The target was a protein containing DUF4429, a domain of unknown function, and the sequence used may cover just one domain. The site lay along a set of strands, flanked by a loop and a helix, and the binder was a 118-residue nanobody.

Target sequence: MALFGGKDKEPEVEIFTAEPNERVFEFKKSKTIVRIDDYFIRIARKSNMSNMLLHGLDGEKSILLSAITAYQLKEPGATVGYLQLVYPGSADTKGGVFDAVKDENTVTFVKEDKQAILELKIAIETALKNKVQK

Starting nanobody: QVQLQESGGGLVQPGGSLRLSCAASGSLSNSLEVGWYRQVPGKERELVATIYFSGFKRFADSARGRFTISRGNAKNTVYLQMNNLKPEDTAVYYCWSRYYYYTSSDTWGQGTQVTVSS

Structure prediction before any mutation:
Amino acid sequence: MALFGGKDKEPEVEIFTAEPNERVFEFKKSKTIVRIDDYFIRIARKSNMSNMLLHGLDGEKSILLSAITAYQLKEPGATVGYLQLVYPGSADTKGGVFDAVKDENTVTFVKEDKQAILELKIAIETALKNKVQK
Amino acid sequence: QVQLQESGGGLVQPGGSLRLSCAASGSLSNSLEVGWYRQVPGKERELVATIYFSGFKRFADSARGRFTISRGNAKNTVYLQMNNLKPEDTAVYYCWSRYYYYTSSDTWGQGTQVTVSS
């Protein structure tokens, strides 16, 4: 028989909460989640974990914001658009939209995501400006 | 465009529970973040709890551990379950949503009164 240990019961805490300074961007058609905090940008796809929360998903890529040197943006047209992060050791997408769909450094989007991608672009540029101005 | 309507407010004794509901005129699946703010007269509106489409949640410190937030199956409702209510939780509770961080897009409901009094 184990003793209680004398501790009061703690209130249950939600284990999948966004941090106060974290921004979450969702791209529903591509099932991609982008999270940005003060130090990292993280890209994950929900297709591998249907009906599950983002935390702990396979294939989440975390990239230090300080390591990002550029981004490449292609607007949607006959094919999906994409935003690709460039950092040391990353590779450019050379095969167009089909390669971009599978690239861990890249977010694909459709015309309906135009405002969401503009918001993500602002977040990325803000992070890039902050590292220059430090 | 989306209109938000709260329900479930009322009078409750300290330690009691209430469940607030927010019905949207359309799907909330297009919103970046939906949830609840509250306002005591003479003060600014303050965060209570929000939920992202992905299921990520945010809580004010005062709500953490006592309140839970969830989305309804129809994707046009959001619920706030409030347990162990205290007199300081007395406020008008507003359903709220946003589509964007950097462009003004906040949408507010009309508010529902929650009063915690013995």

Residues are numbered sequentially along each chain, not by an antibody scheme. All structures and binding effects here were computed rather than measured, and could be mistaken.

At the start, the nanobody's CDR2 loop lay across the target's loop and strands, including Thr17, Ala18, Val24 and Glu26, while CDR3 reached the helix around Glu119. Each variant was built on, and compared with, the best design so far. Mutations always refer to the binder.

## Glutamate at 52

With p.Tyr52Glu adopted, the binder was predicted to hold the target more loosely. This CDR2 tyrosine had rested against the target's Val24, and the variant could not be placed reliably. A charged side chain is probably a poor cover for a nonpolar valine.

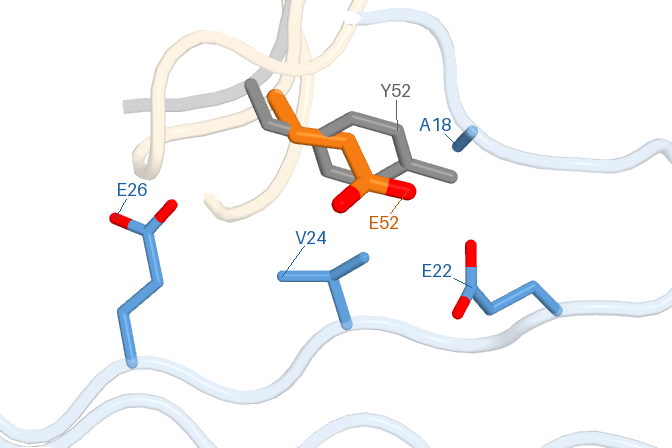
p.Tyr52Glu overlaid on the earlier pose near Val24 and Glu26, with the old side chain gray, the new one orange and target residues blue. In every panel, a dashed line is a polar contact in that particular model; the text counts only contacts that most of the models share.

## Isoleucine at 58

The predicted effect of p.Arg58Ile was weaker binding. Arg58, in CDR2, had leaned on the target's Ala18, whereas the variant found no convincing binding position. Short, branched isoleucine may lack the reach and polar tip that this loop suits.

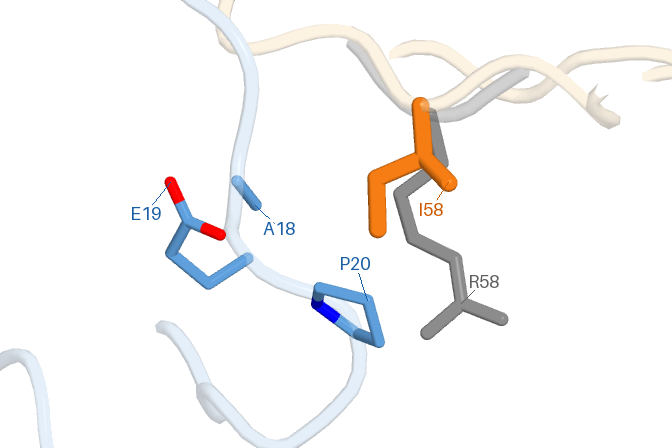
p.Arg58Ile overlaid on the earlier pose near the target's Ala18, Glu19 and Pro20.

## Three aromatic swaps

Computed against the best design so far, p.Phe56Tyr with p.Tyr100His and p.Tyr101Trp came out negative for binding. CDR2's Phe56 had touched the target's Thr17, Ala18, Arg35 and Leu54. In CDR3, Tyr100 had met Gln115 and Glu119 on the helix, and Tyr101 had lain along Arg23 to Phe25. The new arrangement was uncertain, and no single mutation could be blamed.

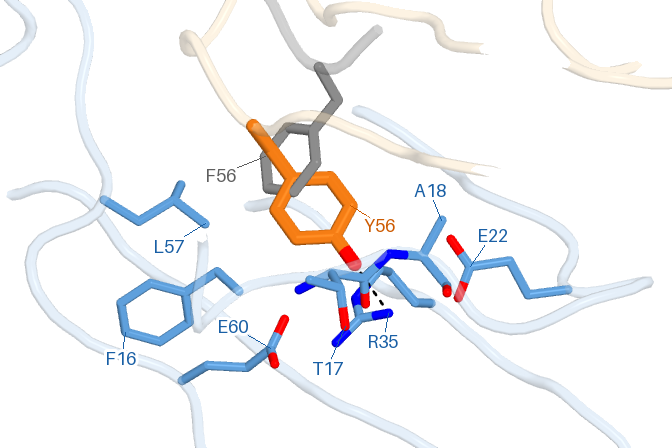
p.Phe56Tyr with the target's Phe16, Thr17, Ala18 and Arg35.

## Histidine at 59

Binding was modelled for p.Phe59His, which neither helped nor hurt. The CDR2 phenylalanine had sat against the target's Thr17, while histidine only grazed Pro20. That packing apparently mattered little, and Phe59 stayed.

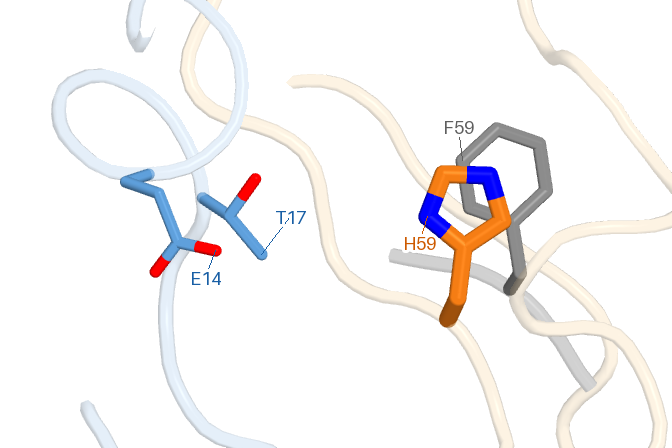
p.Phe59His beside the target's Glu14 and Thr17.

## Tryptophan, histidine and asparagine

As a result of p.Phe56Trp, p.Tyr100His and p.Tyr101Asn, predicted affinity fell. No dependable complex emerged. Tryptophan might have crowded the space by the target's Thr17 and Arg35, or asparagine might have covered Phe25 poorly, but the effects could not be separated.

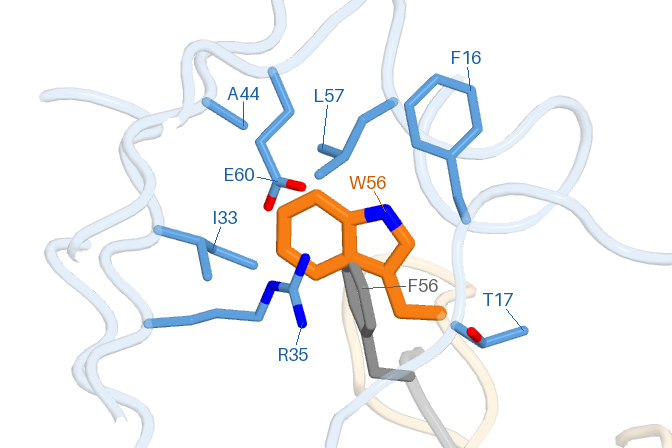
p.Phe56Trp with the target's Phe16, Thr17, Ile33 and Arg35.

## Histidine at 54

Once p.Ser54His was in place, the modelled grip loosened. The CDR2 serine had hydrogen-bonded to the target's Glu26, and the variant's position was unresolved. A rigid, polar ring may fit awkwardly there.

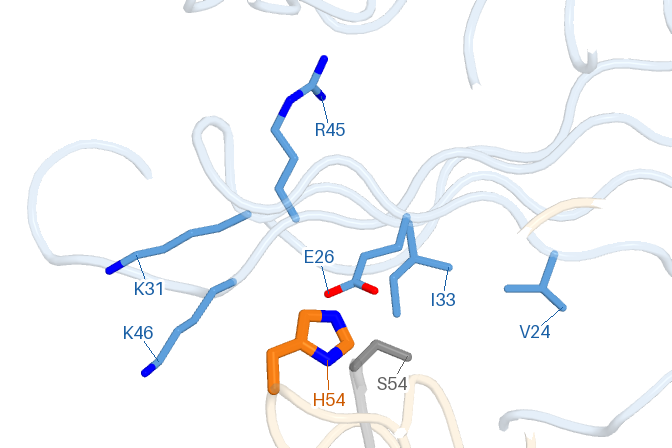
p.Ser54His near the target's Glu26, Lys31, Ile33 and Lys46.

## Histidine at 102

The expected effect of p.Tyr102His was stronger binding. This CDR3 tyrosine had hydrogen-bonded to the target's Arg23 and nestled against Glu119, Ile122 and Ala123. Histidine merely brushed Gln115, so its own contacts did not explain the gain.

Instead, the whole binder shifted. Arg58 now met the target's Glu19, Phe59 formed a backbone-to-backbone hydrogen bond with Ala18, and Tyr101 reached Ala116. In exchange, Tyr100 left Glu119, and Tyr101 gave up Arg23 and its bond to the Val24 backbone. The smaller ring may have let the binder settle differently. His102 was carried forward.

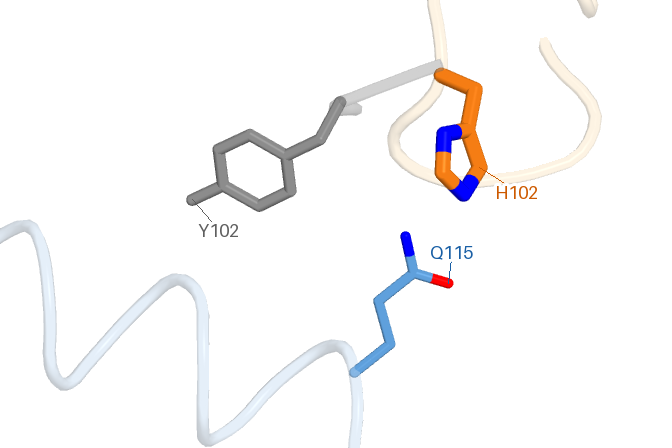
p.Tyr102His near the target's Gln115, with the old binder overlaid on the new pose.

## Positions 53, 55 and 59

Together, p.Phe53Gln, p.Gly55Leu and p.Phe59Tyr computed as strongly negative for binding. Phe53 had rested on the target's Lys28 and Phe59 on Thr17, while Gly55 had no lasting contact. The variant lacked a credible placement. Glycine allows backbone shapes that leucine resists, so CDR2 may have been strained, though that mutation was never tried alone.

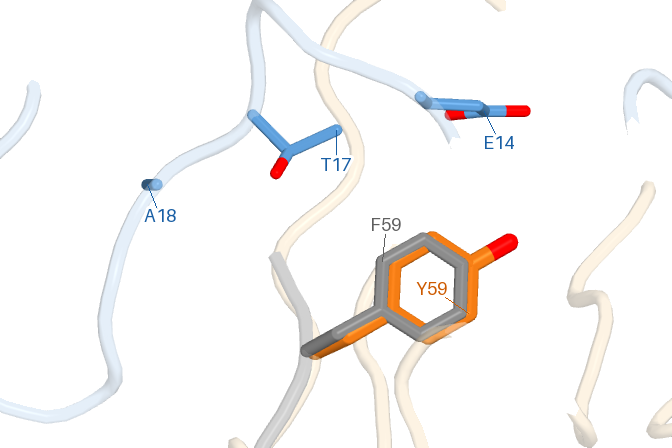
p.Phe59Tyr overlaid on the earlier pose near the target's Glu14, Thr17 and Ala18.

## Lysine at 58

Binding was modelled for p.Arg58Lys, which hurt it badly. By now Arg58 stretched along the target's Ala18, Glu19 and Pro20, hydrogen-bonding to the backbone of Glu19 and Glu22. Lysine kept the charge but gave no trustworthy pose. Arginine's broad guanidinium group can bridge backbone oxygens, which probably mattered more than charge alone.

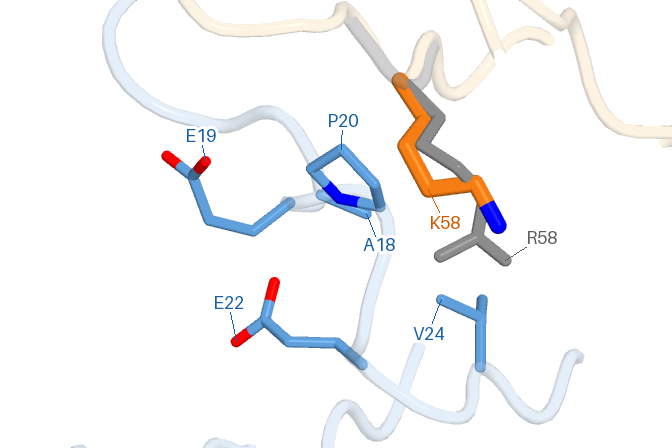
p.Arg58Lys overlaid on the earlier pose near the target's Ala18, Glu19, Pro20 and Glu22.

## Tyrosine, leucine and arginine

With p.Phe56Tyr, p.Tyr100Leu and p.Tyr101Arg, predicted affinity dropped sharply. Phe56 had occupied a patch including the target's Phe16, Val24 and Ile33. Tyr100 had touched Gln115, and Tyr101 had packed against Phe25 and Ala116. The variant could not be positioned with confidence. Adding polarity at 56 and charge at 101 may have spoiled nonpolar packing, but neither was isolated.

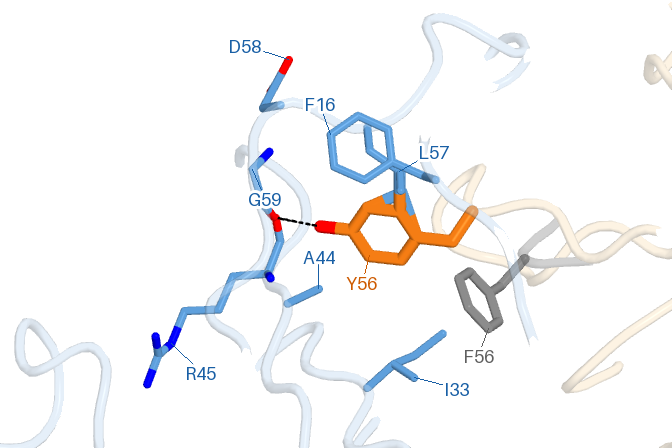
p.Phe56Tyr with the target's Phe16, Ile33, Ala44 and Arg45.

## Phenylalanine at 52

Once p.Tyr52Phe was adopted, the binder was expected to bind more tightly. Both rings lay against the target's Val24 and Glu26, so the contacts offered no explanation. Perhaps the hydroxyl had been shielded from water without gaining a partner. Phe52 joined His102 in the best design so far.

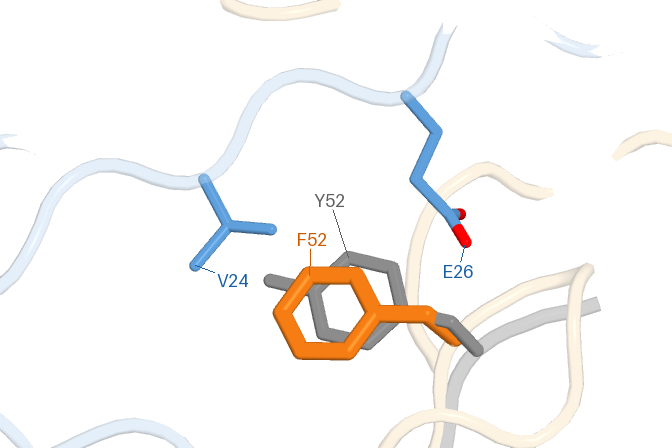
p.Tyr52Phe against the target's Val24 and Glu26.

## Leucine at 52

The computed effect of p.Phe52Leu was much weaker binding. Leucine still touched the target's Val24 and Glu26, but the binder's Ser54 lost its backbone hydrogen bond to Lys46. Being nonpolar was apparently not enough: a flat ring may also brace this part of CDR2.

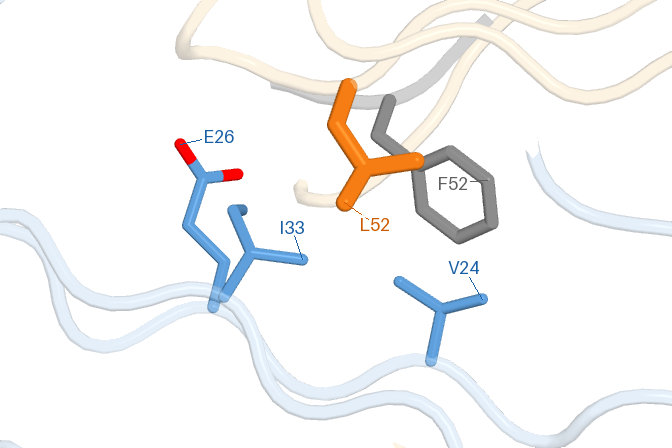
p.Phe52Leu beside the target's Val24, Glu26 and Ile33.

## Phenylalanine at 58

Against the best design so far, p.Arg58Phe computed as heavily negative for binding. No clear binding mode was found. Phenylalanine cannot donate the hydrogen bonds that arginine made to the target's Glu19 and Glu22 backbone, a plausible cause of the loss.

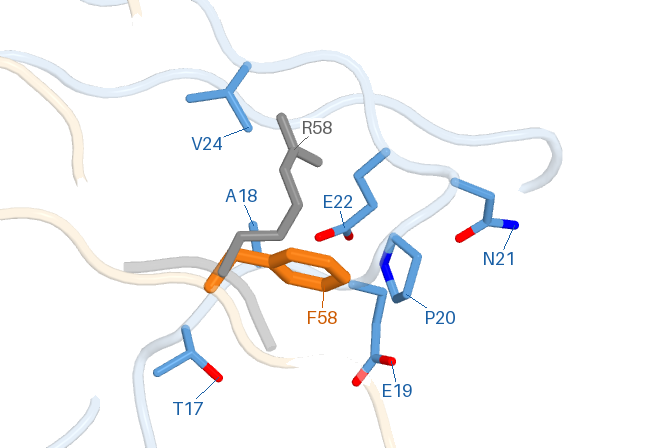
p.Arg58Phe overlaid on the earlier pose near the target's Ala18, Glu19, Pro20 and Glu22.

## Histidine at 54 in the shifted pose

Binding was modelled again for p.Ser54His, which hurt it greatly. Serine had bonded to the target's Glu26 through its side chain, and to Glu26 and Lys46 through its backbone. The variant again had no reliable placement, suggesting that histidine suited neither setting.

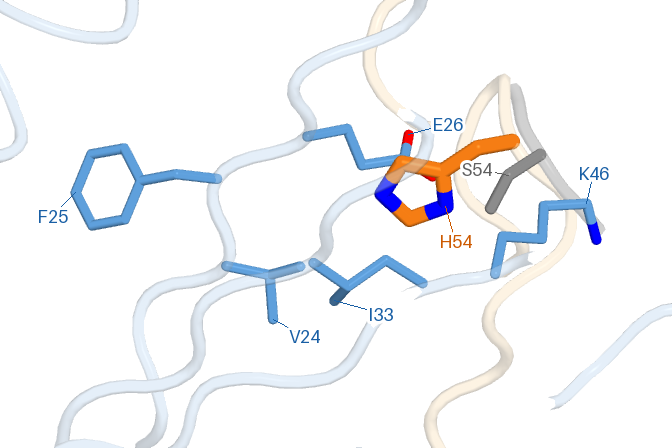
p.Ser54His overlaid on the earlier pose near the target's Val24, Glu26, Ile33 and Lys46.

## Positions 53, 54 and 56

As a result of p.Phe53Gly, p.Ser54Leu and p.Phe56Ile, predicted affinity rose. Gly53 gave up packing on the target's Lys28 but kept the backbone bond to Glu26. Leu54 lost serine's side-chain bond, kept its backbone bonds, and spread across Glu26, Lys28, Lys31 and Ile33. Ile56 held Phe16, Thr17 and Ile33 while releasing Ala18, Val24 and Arg35. Elsewhere, Arg58 gained a hydrogen bond to the Pro20 backbone, and Phe59 lost its bond to Ala18.

Leucine may have filled space opened by its smaller neighbors, lying on Ile33 and the nonpolar stems of the charged residues. The credit belonged to the set, and all three were kept.

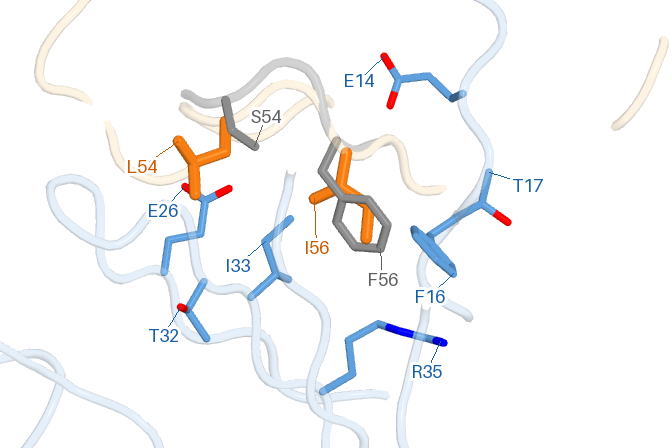
p.Phe56Ile and p.Ser54Leu with the target's Phe16, Thr17, Glu26 and Ile33.

## Tyrosine at 52

With p.Phe52Tyr, the binder was predicted to bind more loosely. The ring still met the target's Val24 and Glu26, but Arg58 no longer packed against Glu19, nor Tyr100 against Gln115. The hydroxyl again seemed unwelcome, perhaps nudging the binder out of position.

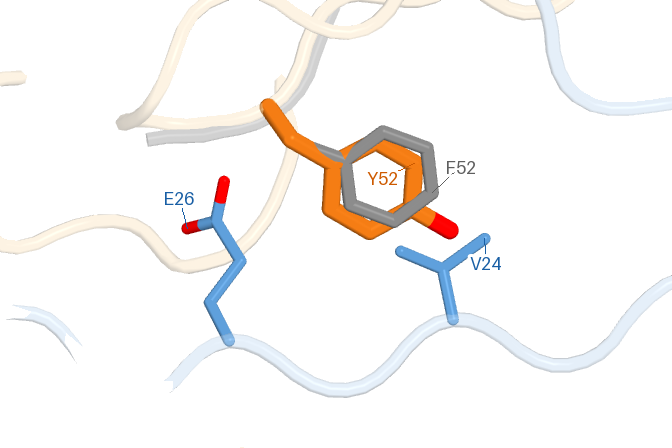
p.Phe52Tyr against the target's Val24 and Glu26.

## Aspartate at 52

The predicted effect of p.Phe52Asp was far weaker binding. The ring that covered the target's Val24 and Glu26 was gone, and the complex became uncertain. A short acid probably both left a gap and repelled Glu26.

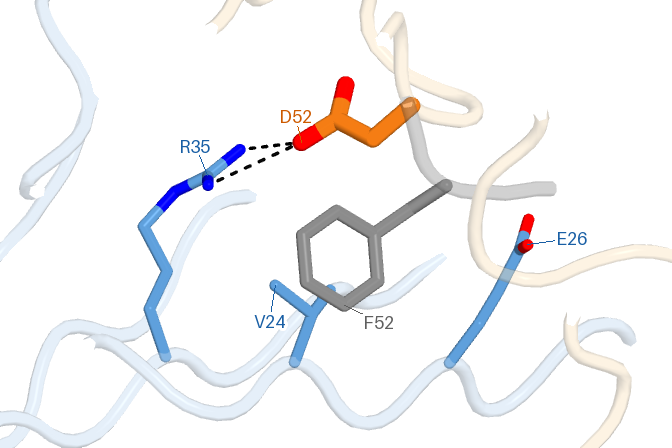
p.Phe52Asp near the target's Val24, Glu26 and Arg35.

## What this target wants

The best design overall carried p.Tyr52Phe, p.Phe53Gly, p.Ser54Leu, p.Phe56Ile and p.Tyr102His. Its predicted binding was far better than the starting nanobody's, with moderate confidence in the interface.

Final nanobody: QVQLQESGGGLVQPGGSLRLSCAASGSLSNSLEVGWYRQVPGKERELVATIFGLGIKRFADSARGRFTISRGNAKNTVYLQMNNLKPEDTAVYYCWSRYYYHTSSDTWGQGTQVTVSS

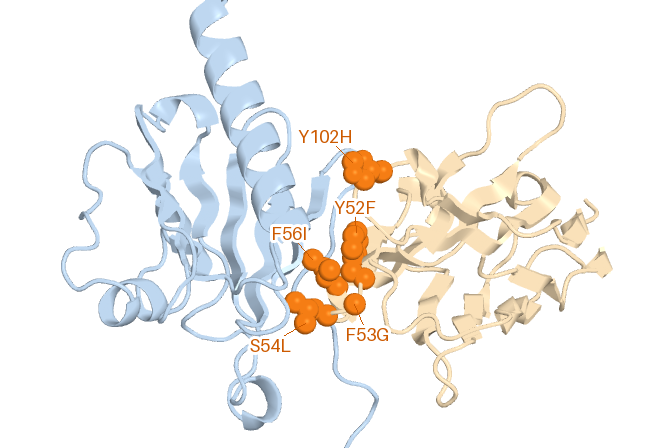
The final complex, with the target pale blue, the binder pale orange and side chains that differ from the start as orange spheres.

The predictions favored an interface carried mainly by CDR2. Position 52 did best with a plain aromatic ring over the target's Val24 and Glu26. Position 58 called for arginine, able to hydrogen-bond along the Glu19 to Glu22 backbone. Gly53, Leu54 and Ile56 were favored as a group, putting aliphatic side chains around Ile33 while keeping backbone bonds to Glu26 and Lys46.

In CDR3, histidine was preferred to tyrosine at 102. Tyr100 and Tyr101 stayed against the target's helix, with Tyr101 also on Phe25, although they were only ever changed in combinations.

The predictions argued against acids, leucine or tyrosine at 52, histidine at 54, and isoleucine, phenylalanine or even lysine at 58.